# A nanobody against a NarL/FixJ family response regulator

The target was a DNA-binding NarL/FixJ family response regulator from Armatimonas.

Target sequence: MSTQPNRITTSCPLTPALKNLLETAVLLRTTNNKILADYLCVSEETVKSGFRRIGQQIQTHSRSETLLHALLQGWVVPPFEFRS

Starting nanobody, numbered sequentially along the chain: EVQLLESGGGEVQPGGSLRLSCAASGFTFSSYAMSWYRQAPGKQREWVSVITSSGRISYAESVKGRFTISRDNAKNTLYLQMSSLRAEDTAVYYCAKLVFSEYGDLFYYEFYWGQGTLVTVKP

Folding the sequences together gives this model.
């Protein structure tokens, strides 16, 4: 059961774990494995595997392309809704 | 200076239609993806649709088949044709430009927003 309606902006085809990886990358403004792994309390290999799976699923060739795609598709929206 | 000005909002009956416009200035409009977002009272801003510089289009599932995004690069204008409007479409609609750049494993993004135009679908 989803209890986070403020994070749901559109239908996203990614698993919750993969979506959380992208949300964290957007929050921290980086795709660095160590920084993301430390924040998420997972291994660096888990971060690498996560980006690889996302790229295969959505046919992107870099982490920056993946993040741009996610932002353009509304899968991840920055946490503040009132900034201009 | 990036400026985005939405217009075309108003009150409409269920099943009705409206066409929103977004006049853009201060940047090379044709080079950027442009999108529509909306925000209903008491809710977070929600993505509606995007059109890329190459013309690729995507829609939120809730609006597919009812809304059509388009752009006129000669007029620096983004459009949203809305039809079969429902009460849940009531919201302030925002035009948005996404700036995205990267260096190594760092990246920058910024959303530029217009002031919004209110769409009210009467019960």

All structures and binding outcomes here are computer predictions, based on a model's assessment of the interface rather than on measurement.

## CDR3 and the target helix around S64

Let's begin with E102S, in the binder's CDR3, whose predicted effect was strongly positive. The glutamate had hydrogen-bonded to target S64 and rested against it. Serine kept the hydrogen bond, while binder A33 eased away from target L72. A short, neutral side chain may have made that bond without the cost of confining a flexible, charged one. This mutant became the parent, the best design so far and the base for further mutations.

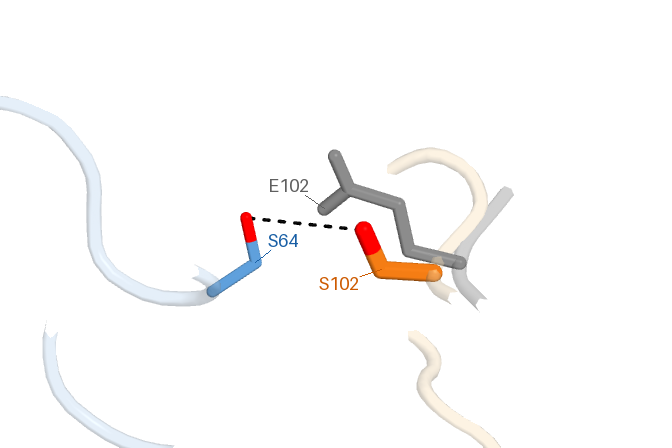
E102S beside target S64, with the old side chain in gray, the new one in orange and the target in blue. In every panel, a dashed line is a polar contact in that particular model; the text counts only contacts that most of the models share.

Next came R56P+L98D+F100M, and the predicted effect was strongly negative. In the parent, CDR2 residue R56 had made no lasting contact, but in CDR3, L98 had touched target L72, and F100 had lain against target S64, L67, L68 and L71. The mutant could not be placed reliably on the target. A charge beside those leucines was a plausible cause, although any of the three mutations could have contributed.

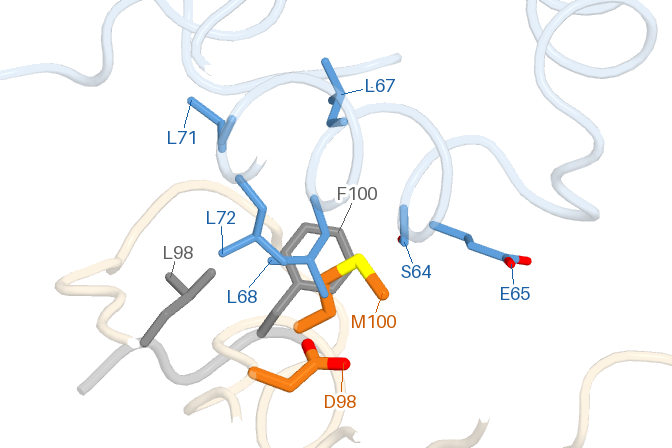
F100M and L98D, with target S64, E65, L67, L68, L71 and L72.

## The target loop around T30 and the binder's periphery

With D105E+F107V+E110L, all in CDR3, the predicted effect was neutral, and the parent stayed. E105 preserved the aspartate's hydrogen bonding to target T30, T31 and N32. V107 kept the main-chain bond to target R29 but gave up the phenylalanine's contacts with A25, V26 and T31. L110 newly reached target R83. Keep in mind that a neutral combination can hide opposing effects.

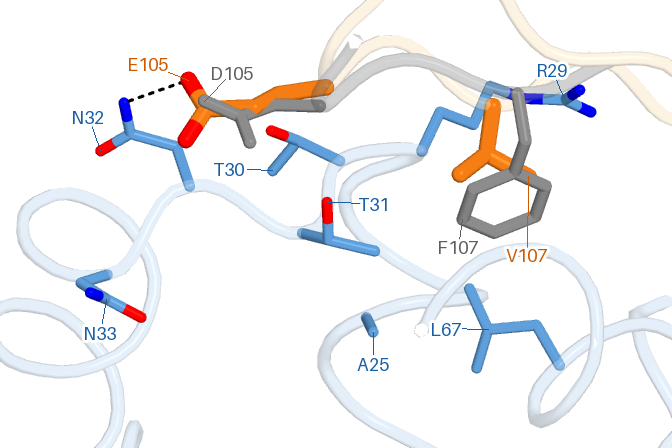
F107V and D105E, with target A25, L67 and the stretch from R29 to N33.

Y59R, in CDR2, had a negative predicted effect and was dropped. Neither side chain engaged the target consistently. Elsewhere, the binder's framework actually gained contacts: Y37 bonded to the backbone of target L71, and R45 met target F82. The contacts did not explain this loss.

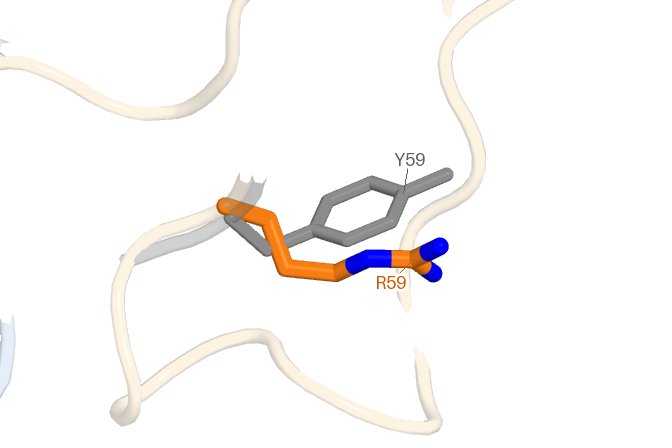
Y59R, with the old binder laid onto the new pose and no target residue near enough to draw.

For A33T+L106Y+Y109K, the predicted effect was negative by a wide margin. Binder A33, in CDR1, and L106, in CDR3, had only grazed the target. Y109, however, had nestled among target V26, R29, L71 and P78 and hydrogen-bonded to the V26 backbone. No dependable binding arrangement emerged. Trading that aromatic ring for a positive charge near R29 seemed the likeliest problem, though it was not tested alone.

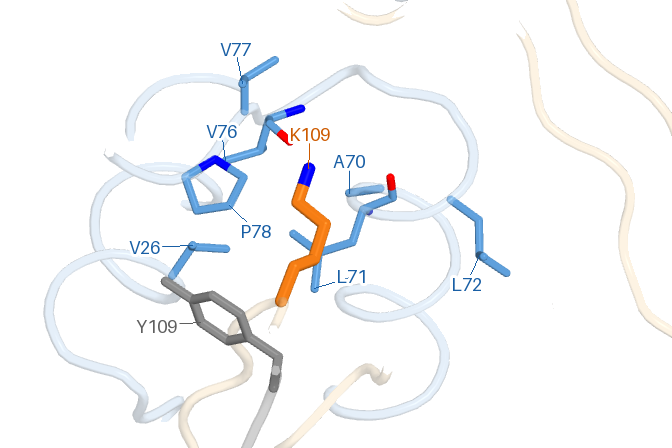
Y109K laid onto the parent's pose, with target residues including V26, L71 and P78.

What about L106Y by itself? Its predicted effect was neutral. The leucine had brushed target R29 and T30, whereas tyrosine settled against T30 and I35. The added contact brought no clear benefit, so leucine stayed. This also suggested that the preceding loss had involved the other mutations.

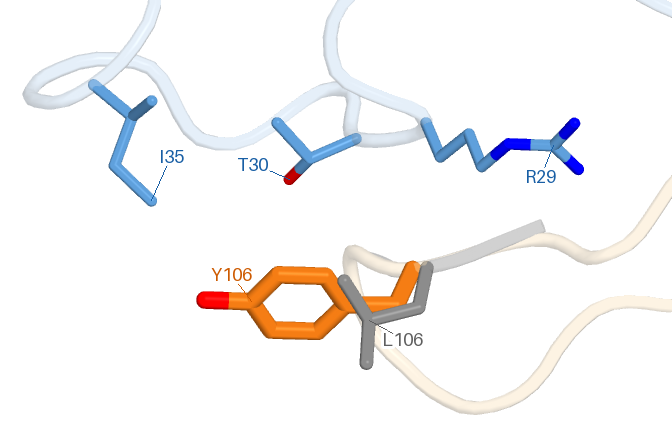
L106Y near target R29, T30 and I35.

Then came F107V by itself, with a positive predicted effect. Valine retained the main-chain bond to target R29 and contact with R29, T30 and L67, but no longer reached A25, V26 or T31. Binder D105 also lost some backbone hydrogen bonding to target T31. So the gain did not come from added contacts. Perhaps a compact, beta-branched residue suited the extended backbone pairing with the target loop. V107 joined S102 in the parent, and by inference D105E, E110L or both had masked its benefit earlier.

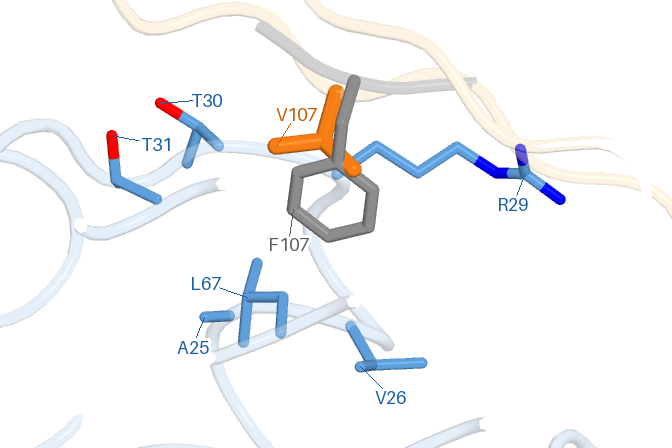
F107V among target A25, V26, R29, T30, T31 and L67.

## CDR3 between the target's leucines and its loop

F100Q gave a large negative predicted effect. The binder's phenylalanine had covered target S64 and the helical leucines L67, L68 and L71, and with glutamine the model found no convincing complex. Here a single mutation was responsible. A polar amide was presumably a poor substitute for a ring on such a greasy surface.

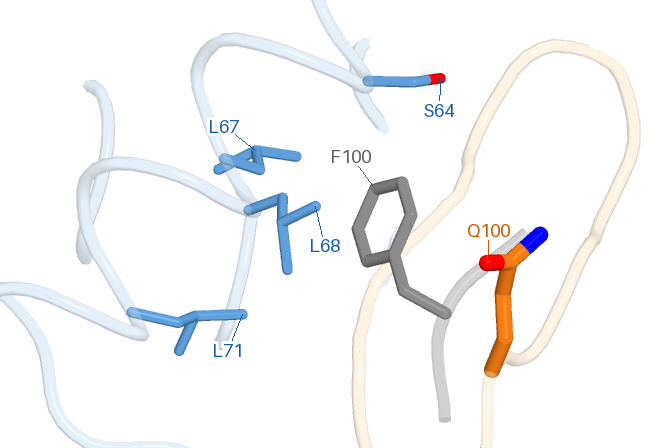
F100Q facing target S64, L67, L68 and L71.

The predicted effect of F100W+L106Y+V107I was negative. W100 still covered the target leucines and now hydrogen-bonded to S64. I107 kept its backbone bond to target R29, exchanging contact with T30 for T31 and S64, while Y106 remained marginal. But the binder shifted: its Y37 left target V77, and its W47 and L98 lost their interactions with target L72. Extra bulk may have disturbed the fit, though no single mutation could be blamed.

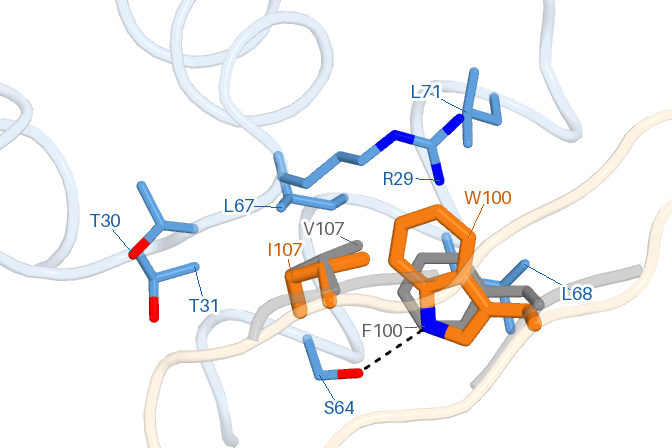
V107I and F100W, with target R29, T30, T31, S64, L67, L68 and L71.

S102K+L106Y+F111M came out strongly negative in the prediction. K102 leaned on target T31 and S64 but lacked serine's hydrogen bond. In the parent, CDR3 residue F111 had spanned target L71 and P78; methionine only skimmed P78. Position 106 stayed at the fringe, and framework W113 picked up target F80. The missing bond and the thinner hydrophobic packing were both plausible causes.

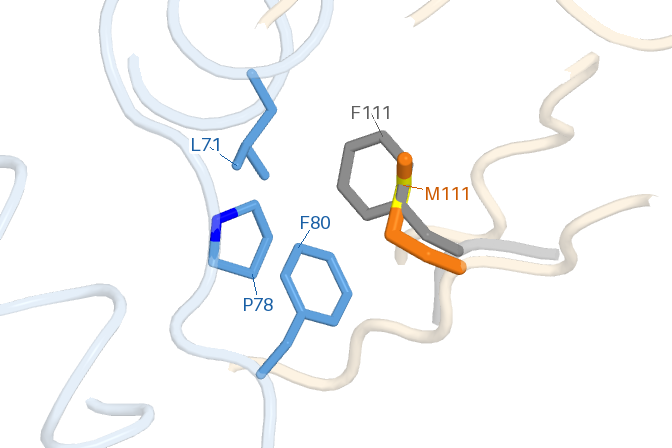
F111M near target L71, P78 and F80.

A33V+G104N+V107Y also had a strongly negative predicted effect. Binder A33 and G104 had made only glancing contact with target L72 and T31, respectively, while V107 had paired with the backbone of target R29. The mutant's placement was too uncertain to interpret. All three residues grew, so crowding was possible, and the CDR3 loop may have needed glycine's backbone freedom.

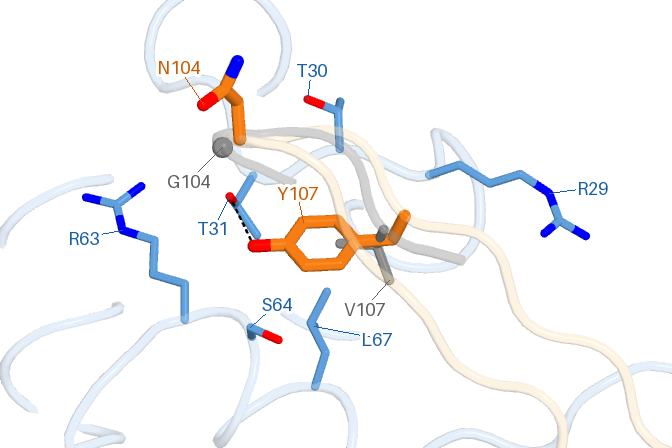
V107Y and G104N, with target R29, T30, T31, R63, S64 and L67.

L106Y then appeared alone on the parent carrying V107, and the prediction was essentially unchanged. Leucine and tyrosine alike scarcely reached target R29, as one might expect of a side chain at the edge of the interface. The parent was retained.

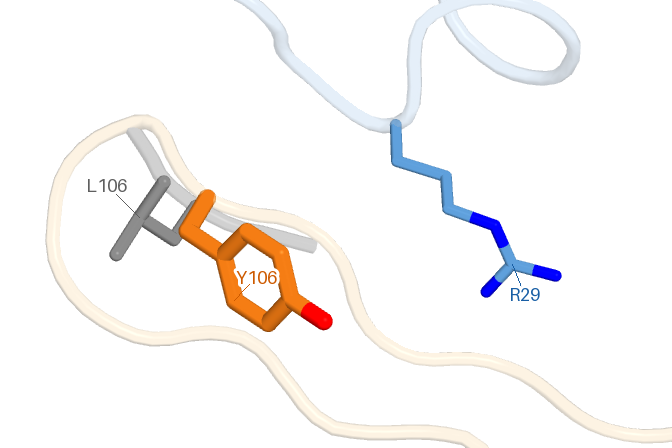
L106Y beside target R29.

## CDR2, CDR3 and the target surface around L71 to Q73

Now consider T52R+L106Y+Y109W. The predicted effect was positive, and all three mutations passed into the parent. In CDR2, T52 had made no persistent contact, whereas the longer arginine lay against target L72 and hydrogen-bonded to Q73. W109 reproduced tyrosine's interactions with target V26, R29, L71 and P78, and Y106 remained peripheral. Framework W47 also gained contact with target T10. Arginine was the obvious candidate, but this mutant alone could not assign the credit.

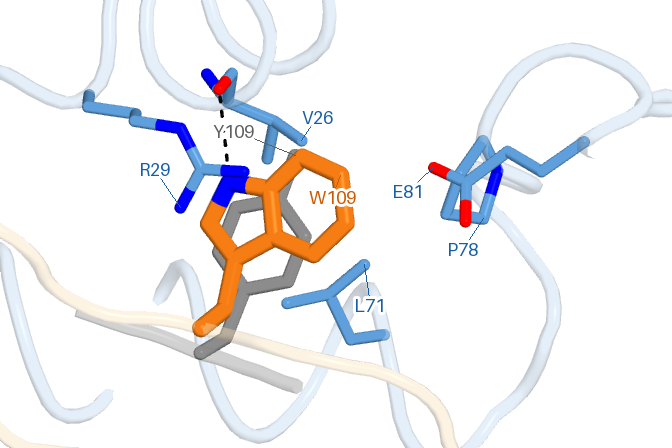
Y109W among target V26, R29, L71, P78 and E81.

On this parent, F100Q was again strongly negative in its predicted effect. Removing the ring from target S64, L67, L68 and L71 once more left no trustworthy complex. The new CDR2 contacts apparently could not make up for that hydrophobic cover.

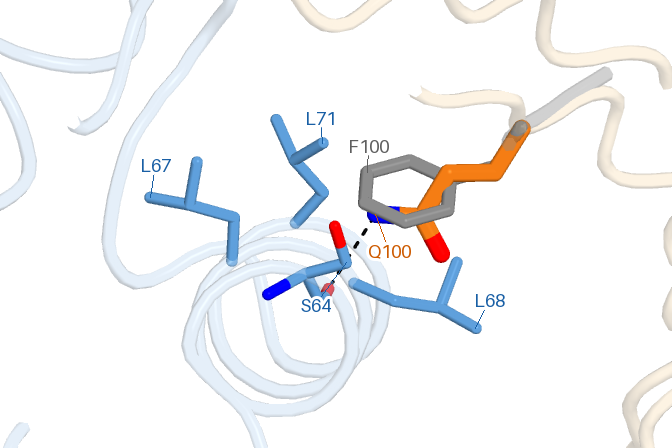
F100Q with target S64, L67, L68 and L71.

A large negative predicted effect followed R52N. Asparagine held neither arginine's contact with target L72 nor its bond to Q73. The binder moved, and its W47 lost target T10. Although asparagine can donate hydrogen bonds, it was probably too short to do so here, much like the original threonine.

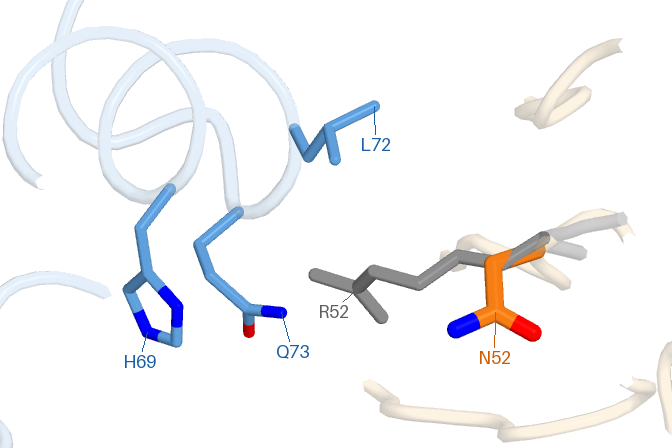
R52N near target H69, L72 and Q73.

For S58D+F100I+F111I, the prediction was sharply negative. In the parent, CDR2 residue S58 had hydrogen-bonded to target Q73, and the rings of F100 and F111 had both met target L71. The mutant had no well-defined position on the target. Isoleucine is hydrophobic but may not have matched the rings' reach, and aspartate added a charge; their contributions could not be separated.

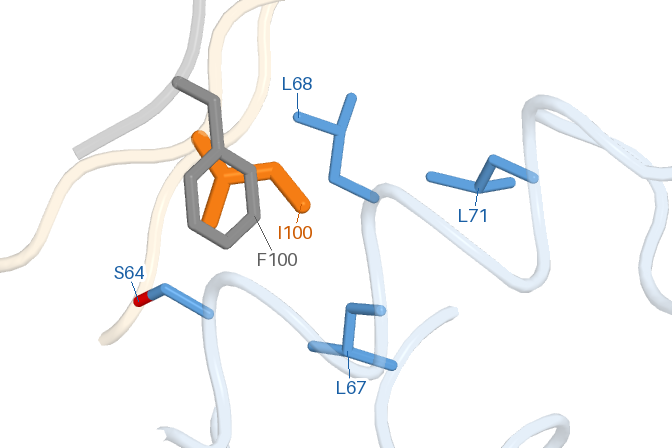
F100I facing target S64, L67, L68 and L71.

With R52F, the predicted effect was negative, though less so than with asparagine. Phenylalanine maintained contact with target L72 but could not form the bond to Q73. Together, these substitutions suggested that arginine did two jobs, its long aliphatic stem covering the leucine and its polar tip engaging the glutamine. R52 stayed.

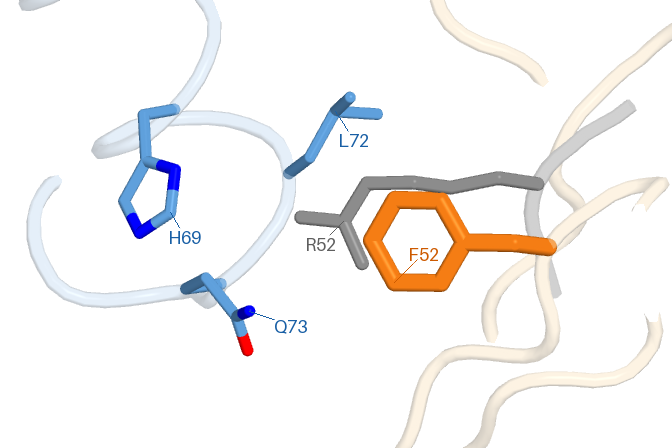
R52F near target H69, L72 and Q73.

The reversion W109Y was neutral in its predicted effect, so tryptophan remained. Either ring bonded to the backbone of target V26 and sat among V26, R29, L71 and P78. Elsewhere, binder D105 gained packing against target T31, while W47 lost target T10. With changes at both 106 and 109 making little difference alone, T52R was the likeliest source of their joint gain.

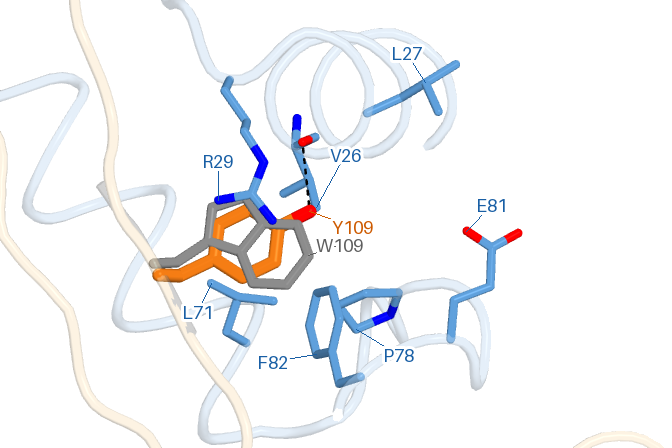
W109Y with target residues including V26, R29, L71 and P78.

## The whole interface

The best design overall carried T52R+E102S+L106Y+F107V+Y109W, and the predicted effect relative to the start was strongly positive.

Final sequence: EVQLLESGGGEVQPGGSLRLSCAASGFTFSSYAMSWYRQAPGKQREWVSVIRSSGRISYAESVKGRFTISRDNAKNTLYLQMSSLRAEDTAVYYCAKLVFSSYGDYVYWEFYWGQGTLVTVKP

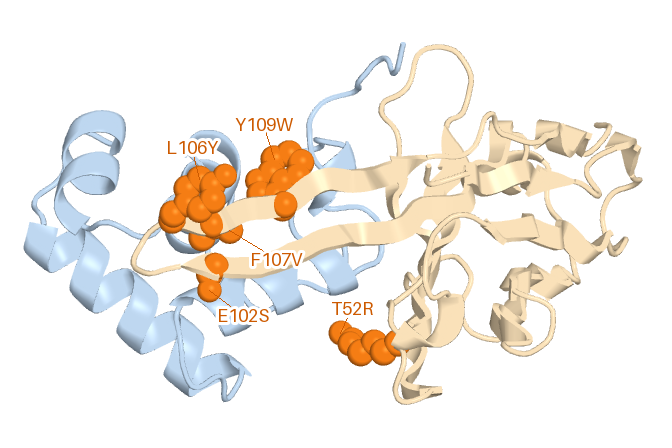
The final complex, with the target in pale blue, the binder in pale orange and side chains that differ from the start as orange spheres.

So what did this target want from a binder? In the confidently modelled final complex, binder V50, L98, F100 and F111 covered the leucine-rich target helix, with W47 bonded to the backbone of target L72. The predictions favored keeping that cover hydrophobic, most clearly with phenylalanine at 100. Around it, they favored a small hydrogen-bonding serine at 102 for target S64, and a long arginine at 52 for target L72 and Q73, supported by binder S58.

Along the target loop from R29 to N32, the favored designs kept the backbone pairing of binder D105 and a compact valine at 107. Position 109 suited an aromatic hydrogen-bond donor, either tyrosine or tryptophan, while 106 accepted leucine or tyrosine.

The predictions argued against glutamine at 100, glutamate at 102, a short or purely hydrophobic residue at 52, and arginine at 59. More tentatively, because the evidence came from combined mutations, they disfavored charges at 98 and 109, loss of the ring at 111, and extra bulk where CDR3 met the target loop.